Side-chain changes in a nanobody against an Acidobacteriota four helix bundle protein

The nanobody covers a patch of helices and loops on its target, a four helix bundle protein from Acidobacteriota. The patch brings together the N-terminal segment, a central loop with its flanking helices, and the C-terminal helix. All structures and binding effects described here are computed, not measured.

Target sequence: MMSENPIVSKSFAFALRTVKLCRILADEHKEYTLSRELLSSGTNIGRYVKAAVSGESRESFVQNMGKALQQADITEYWLQLISFAQLLNENEYESIERDRKEIAKMLTNIVKTSRGKL

Starting nanobody (VHH) sequence: QVQLVESGGGMVQPGGSLRLSCAASGFSSNALYMSWVRRAPGKGPEWVSVIFVYSGGTSYADSVEGRFTISRDNAKNTLYLQMNSLKPEDTALYYCARLEFDEDLDVHEYWGQGTQVTVSS

Predicted starting complex, target first:
Amino acid sequence: MMSENPIVSKSFAFALRTVKLCRILADEHKEYTLSRELLSSGTNIGRYVKAAVSGESRESFVQNMGKALQQADITEYWLQLISFAQLLNENEYESIERDRKEIAKMLTNIVKTSRGKL
Amino acid sequence: QVQLVESGGGMVQPGGSLRLSCAASGFSSNALYMSWVRRAPGKGPEWVSVIFVYSGGTSYADSVEGRFTISRDNAKNTLYLQMNSLKPEDTALYYCARLEFDEDLDVHEYWGQGTQVTVSS
């Protein structure tokens, strides 16, 4: 299914996890507004990663990895808000936030390293 | 221990051709991209070509597009640069570079030592 590239596989897995969480928010908590925002930002991480690795230039790669990182940061905001609103228990929050943080760290390193000289 | 080793440089007359090779060893992680970078005398580095590992997509600097072709042989773990219609302006030290995750999922850009290309009469 997926490439062995860690950022591609991990961001896709995170997107699937986001879909599942947003379904729970909608179905069990009848929360549709925050779930839509989380769904968008959480799945867009992987979308921009895919755009980057399918890219046609080094500049496009760096730009799209930067957009993925922005979406990862936005996802942190929504996860914190959802957790503070008690729509997500502490264990589930800590688990998904750990995954988000790992991806954000990977994206930061990619952007920083690939913005090299030229 | 990871290593990139370039070869295939040399002297050639204007209009000539050369093929550069970059043999990679010791890499166990997936590369994000591989590239050829050149440094002309008195100038900074120029990314002349990139190949994206996931898609196979390629990119070229305007100055070499249509004349240079990047490719790879996965079985030999070797990156190539076919350089045609060479000009004196292509004279430079050519480096192979690779952006890759290490075993700890940290990202590094690895470089070879370079191979000299000289285009002159």

Numbering is sequential along each chain and follows no antibody scheme. Each candidate is made from the running best, initially the starting design.

(1) L32T alters a CDR1 leucine that rests against target N5, F61 and I110. Binding drops sharply, per model. The candidate has no reliable placement on the target, probably because threonine is too short and polar to cover the hydrophobic surface there.

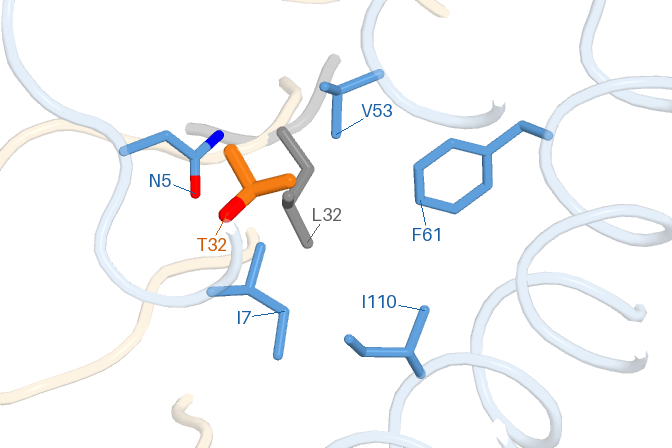
L32T beside target N5, F61 and I110, with the old side chain gray, the new one orange and target residues blue. Dashes in these pictures mark polar contacts in a single prediction; the text counts only contacts that most of the models share.

(2) Y54G/G57Y moves a tyrosine along CDR2. Binder Y54 contacts target S3, V8 and V53 and hydrogen-bonds to K50, while binder G57 grazes target G55. Set against the running best, the variant is predicted to be a much weaker binder. No dependable complex emerges. The new ring may fail to replace the lost packing, or the loop may need its original glycine.

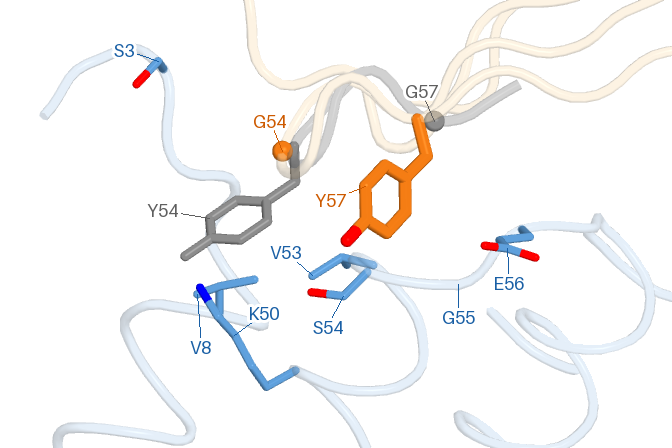
Y54G/G57Y with target S3, V8, K50, V53 and G55.

(3) L32Y/T58K enlarges the leucine facing target N5, F61 and I110 and replaces a CDR2 threonine that has no stable contact. Predicted binding is found to be far inferior, and the binder's position is uncertain. Tyrosine may crowd the leucine's site, although the lysine could also contribute.

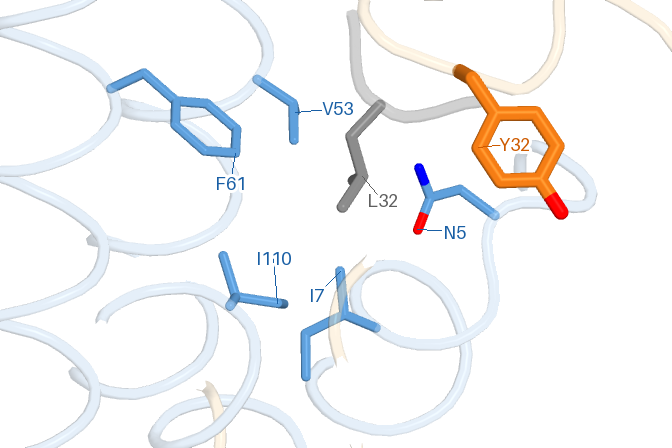
L32Y, laid onto the earlier design's pose, with target N5, F61 and I110.

(4) Y33G removes a CDR1 ring that lies against target R58 and F61 and hydrogen-bonds to that arginine. Modelled binding falls steeply, with no credible pose remaining. Glycine probably leaves target F61 uncovered and may also loosen the loop.

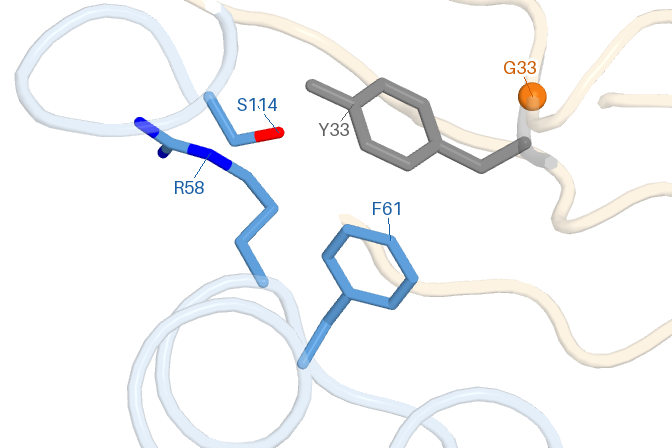
Y33G with target R58, F61 and S114.

(5) L32I/F52Q/S55Y changes three contacting residues. Binder L32 meets target N5, F61 and I110; binder F52 covers target G55, S57 and F61; and binder S55 touches target S54 and hydrogen-bonds to the V53 backbone. The variant is expected to be a much weaker binder than the running best. It cannot be placed reliably. Trading an aromatic ring for polar glutamine is one plausible cause among the three.

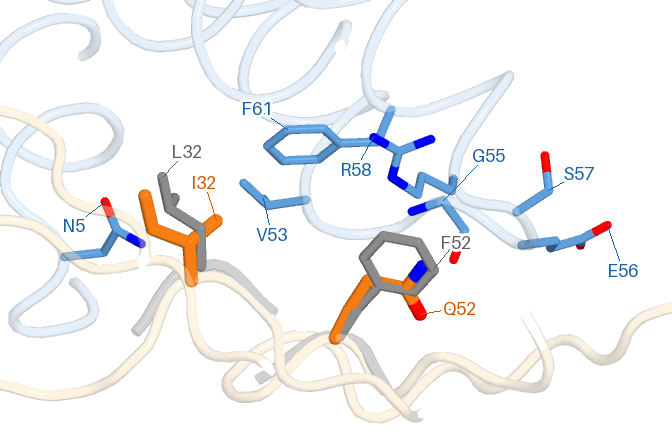
F52Q and L32I, laid onto the earlier design's pose, with target N5, G55, S57 and F61.

(6) Y33F/L99F removes the hydroxyl from the tyrosine bonded to target R58 and enlarges a CDR3 leucine touching target F61 and T113. Computed binding proves far inferior, and the new contacts are unresolved. Crowding near target F61 is a possible reason, but its effect cannot be separated from that of the missing hydroxyl.

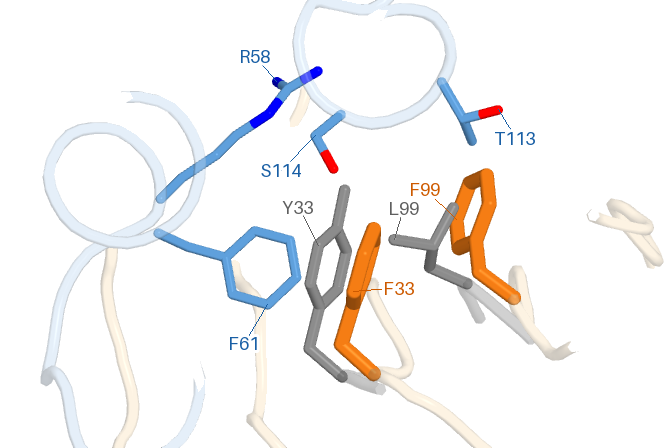
Y33F/L99F with target R58, F61 and T113.

(7) L32N/S59H/V107K replaces the leucine on target N5, F61 and I110, a CDR2 serine brushing target E56 and S57, and a CDR3 valine on target N109, I110 and T113. Binding drops heavily in the model, which finds no settled pose. Two polar replacements around target I110 probably suit that nonpolar side chain poorly.

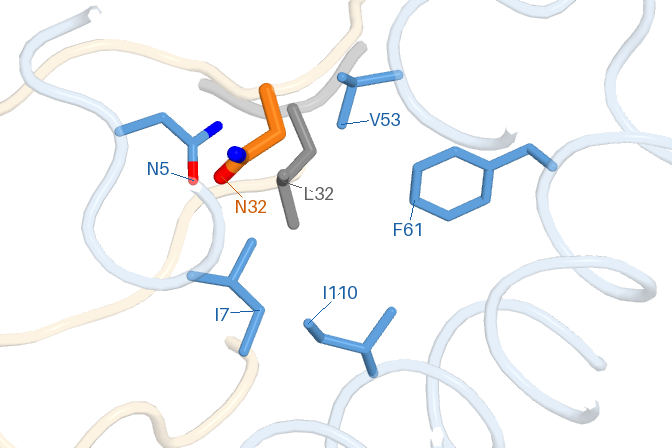
L32N, laid onto the earlier design's pose, with target N5, F61 and I110.

(8) A31S/Y54V/L105G changes a CDR1 alanine grazing target N5, the tyrosine on target S3, V8, K50 and V53, and a CDR3 leucine on target P6. The variant is predicted to be a roughly equivalent binder, so the starting design stays. Binder S31 forms a backbone hydrogen bond to target N5, binder V54 retains only target V53, and binder G105 has no lasting contact. The lost contacts may be dispensable or offset by the new bond.

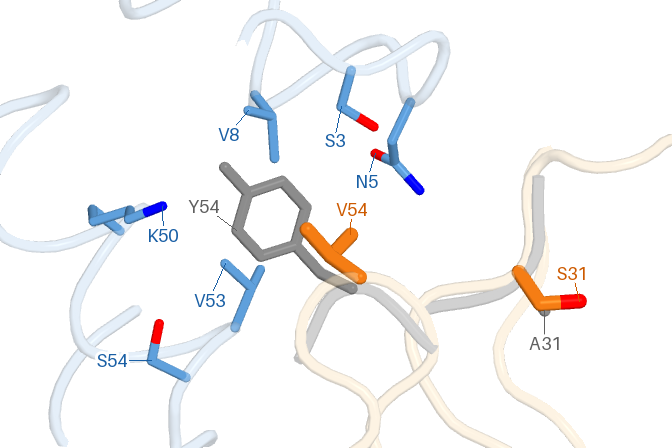
Y54V and A31S with target S3, N5, V8, K50 and V53.

(9) E100D shortens an acidic CDR3 residue that has no stable target contact. Predicted binding is superior, and the candidate becomes the running best. Binder D100 hydrogen-bonds to target N5. The backbones of binder S28 and N30 now bond to target S3, with the latter also reaching target N5, while CDR2 loses its packing on target K50 and its bond to V53. The shorter side chain seems to help seat the target's N-terminal segment against CDR1.

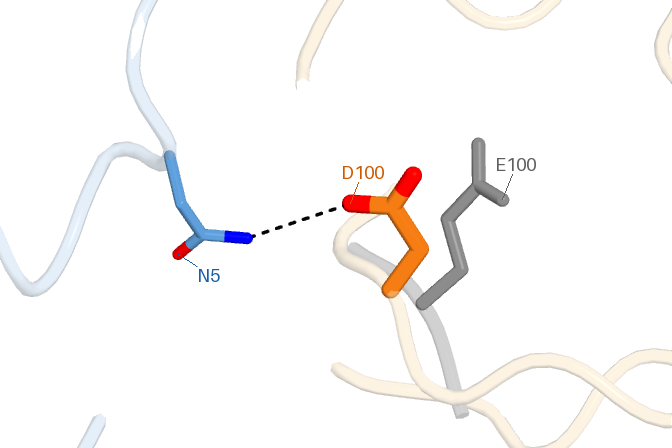
E100D with target N5.

(10) S28T/V107Y alters the CDR1 serine paired with the backbone of target S3 and the valine now touching target N109 and I110. Binding rises, per model, and both changes are carried forward. Binder T28 adds a hydrogen bond to target S3. Binder Y107 spreads across target N5, I7, M106, N109 and I110, bonding to N5, T113 and the I7 backbone. These gains apparently outweigh contacts lost by binder L32, D100 and F101, though neither change is isolated.

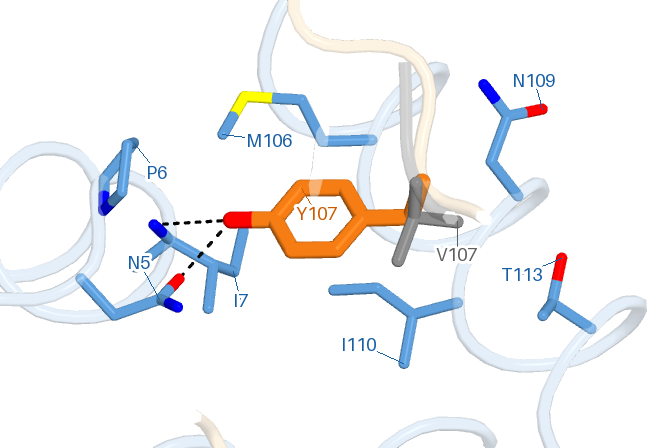
V107Y with target N5, I7, M106, N109, I110 and T113.

(11) N30G/A31L/S59H replaces the asparagine whose backbone bonds to target S3 and N5, the alanine near target N5, and the serine near target E56 and S57. Against the running best, this is a far weaker binder by prediction. No trustworthy pose results. Added flexibility and bulk in CDR1 may disrupt its backbone pairing, but S59H, also present in candidate 7, could be responsible.

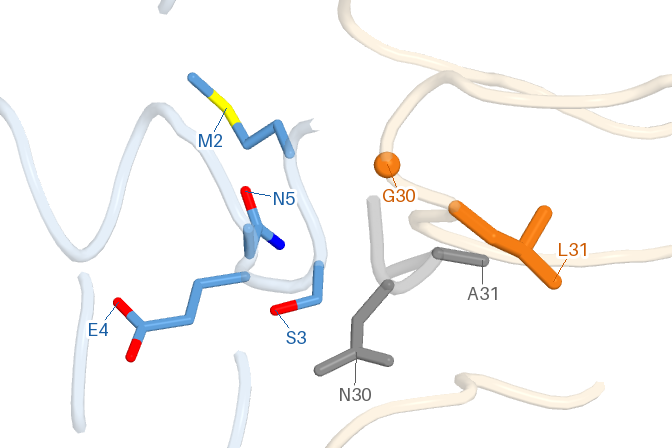
N30G and A31L with target M2, S3, E4 and N5.

(12) F52D/D100L/L105F changes the ring on target E56, S57, R58 and F61, the aspartate now just brushing target N5, and the leucine on target P6, K10 and M106. Modelled binding is greatly inferior, and the complex is poorly defined. Aspartate at binder position 52 would remove aromatic packing and put negative charge near target E56, which may explain part of the loss.

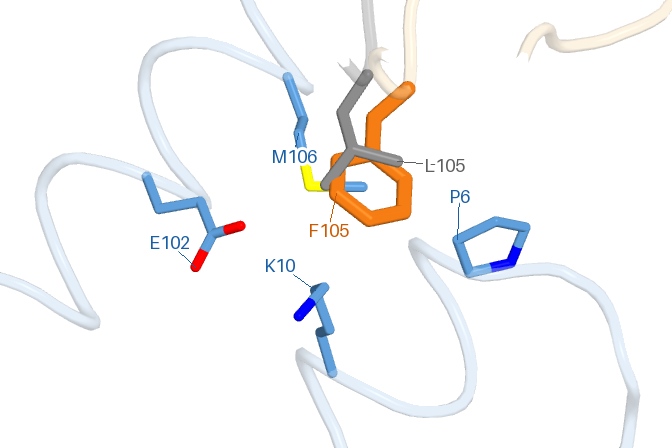
L105F with target P6, K10, E102 and M106.

(13) Y107A removes the ring spanning target N5, I7, M106, N109 and I110. Predicted binding drops, and the tyrosine stays. Alanine keeps only target N109 and I110, while binder L32 and F101 pick up nearby hydrophobic contacts. That repacking appears to compensate only partly for the lost ring and hydrogen bonds.

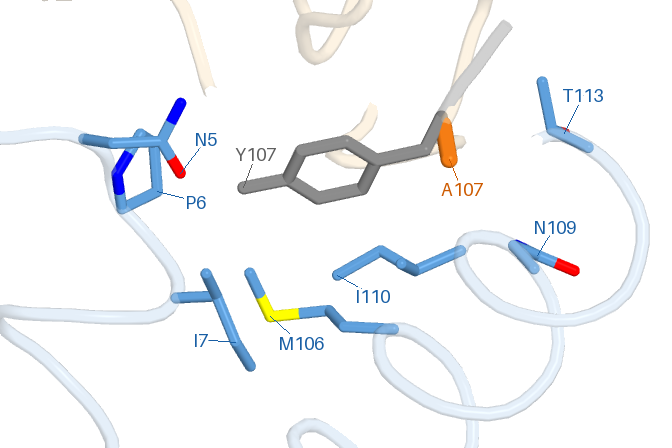
Y107A with target N5, I7, M106, N109 and I110.

(14) Y54V shrinks the tyrosine that now lies on target E4, N5, V8 and V53 and bonds to the N5 backbone. The variant is computed to be about as strong a binder as the running best and is not adopted. Valine holds target V53, binder S55 gains a backbone bond to the same residue, and binder L32 regains target I110 as binder Y107 leaves target I7. The tyrosine's wider reach seems to add little overall.

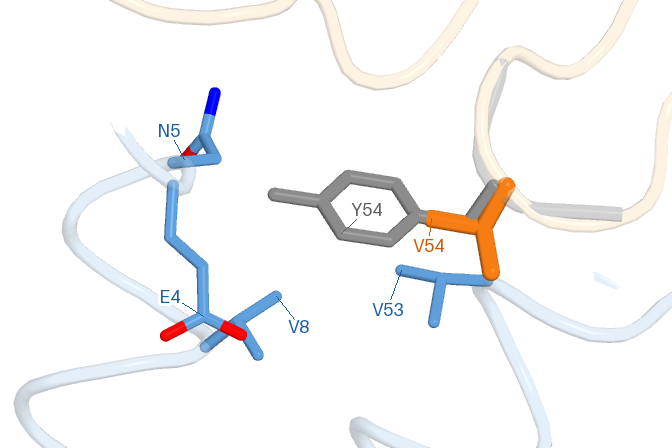
Y54V with target E4, N5, V8 and V53.

(15) Y33I/Y107A/H108R replaces the tyrosine now on target F61 and S114, the tyrosine bridging target N5 and I7 to the C-terminal helix, and a CDR3 histidine grazing target T113. Predicted binding is found to be superior, and all three changes enter the running best. Binder I33 keeps target F61, binder A107 meets target N109, I110 and T113, and binder R108 remains marginal. Binder L32 and L99 gain target I110, and binder D100 bonds to target N5 again. Since Y107A alone is unfavorable, one or both accompanying changes presumably tip the balance, perhaps by letting the leucines sit closer.

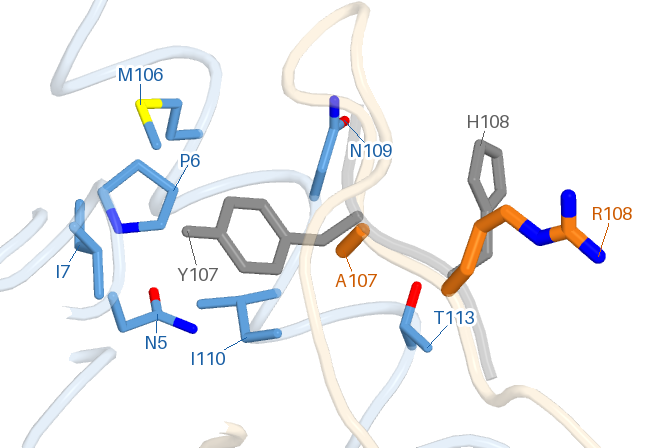
Y107A and H108R with target N5, I7, N109, I110 and T113.

(16) S35K/F52Y lengthens a CDR1 serine at the edge of target R58 and adds a hydroxyl to the ring on target G55, E56, S57 and F61. Binding falls sharply, per model. Binder K35 bonds to the backbone of target L118, and binder Y52 bonds to that of target R58 but leaves G55 and F61. Binder V37 loses target L118, while target R58 loses its packing with binder W47 and its salt bridge with binder E109. The new hydrogen bonds probably cannot repay these losses.

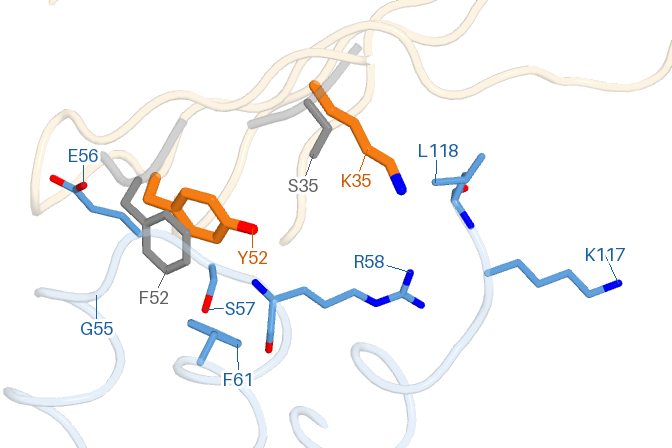
S35K/F52Y with target E56, S57, R58, F61 and L118.

(17) T28S/Y54I changes the threonine bonded to target S3 and the tyrosine on target N5, V8 and V53. Set against the running best, the variant is predicted to be a much weaker binder. Binder S28 disengages, binder I54 touches only target V53, and binder L105 loses target K10. Weakening two holds on the N-terminal segment together may be the cause. The contacts do not fully explain the size of the drop, since serine at 28 and valine at 54 are tolerated in earlier designs.

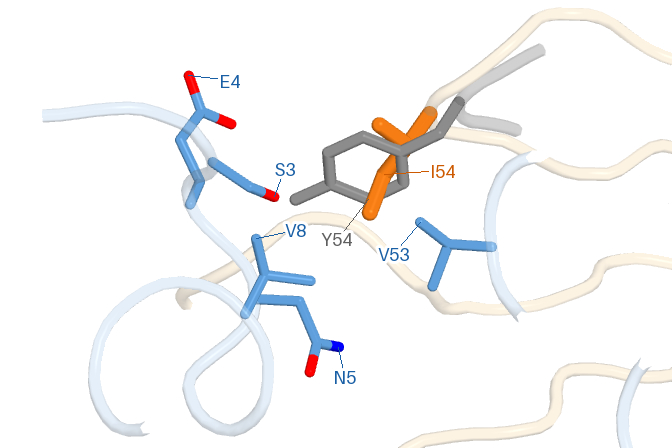
Y54I with target S3, N5, V8 and V53.

The overall best is candidate 15, which carries S28T/Y33I/E100D/V107A/H108R. Its interface is modelled with confidence, and it is predicted to bind far better than the starting design.

Final sequence: QVQLVESGGGMVQPGGSLRLSCAASGFTSNALIMSWVRRAPGKGPEWVSVIFVYSGGTSYADSVEGRFTISRDNAKNTLYLQMNSLKPEDTALYYCARLDFDEDLDAREYWGQGTQVTVSS

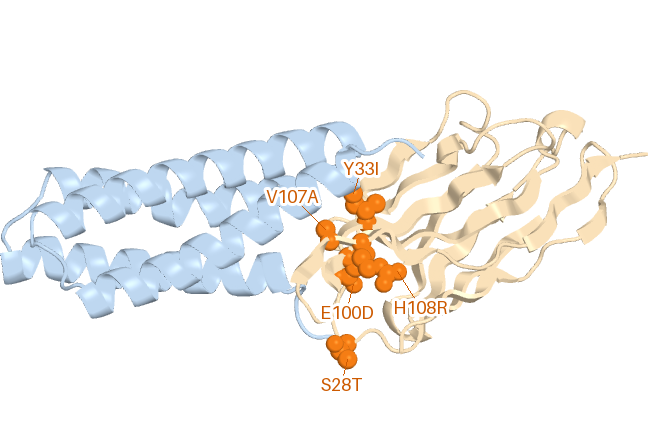
The final complex, with the target pale blue, the binder pale orange and side chains that differ from the start as orange spheres.

The predictions favor a closely fitted hydrophobic center over target F61 and I110, supplied by binder L32, I33, F52, L99 and F101. Leucine is preferred at binder position 32, and position 33 appears to need nonpolar bulk but not necessarily a ring. The choice at binder 107 depends on its surroundings: tyrosine beats alanine in one background, yet alanine serves alongside I33 and R108. Binder 54 accepts tyrosine or valine against target V53.

Around that center, the predictions favor backbone hydrogen bonds from binder 28 and 30 to the target's N-terminal segment, and a short aspartate at binder 100 for target N5. They also favor keeping the salt bridge from binder E109 to target R58 and the framework packing around target L118. They disfavor threonine at binder 32 and glycine at 33. Less certainly, because these changes come in combinations, they also disfavor other replacements at binder 32, more polar residues at 52, added bulk at 99, and lysine at 35 or 107.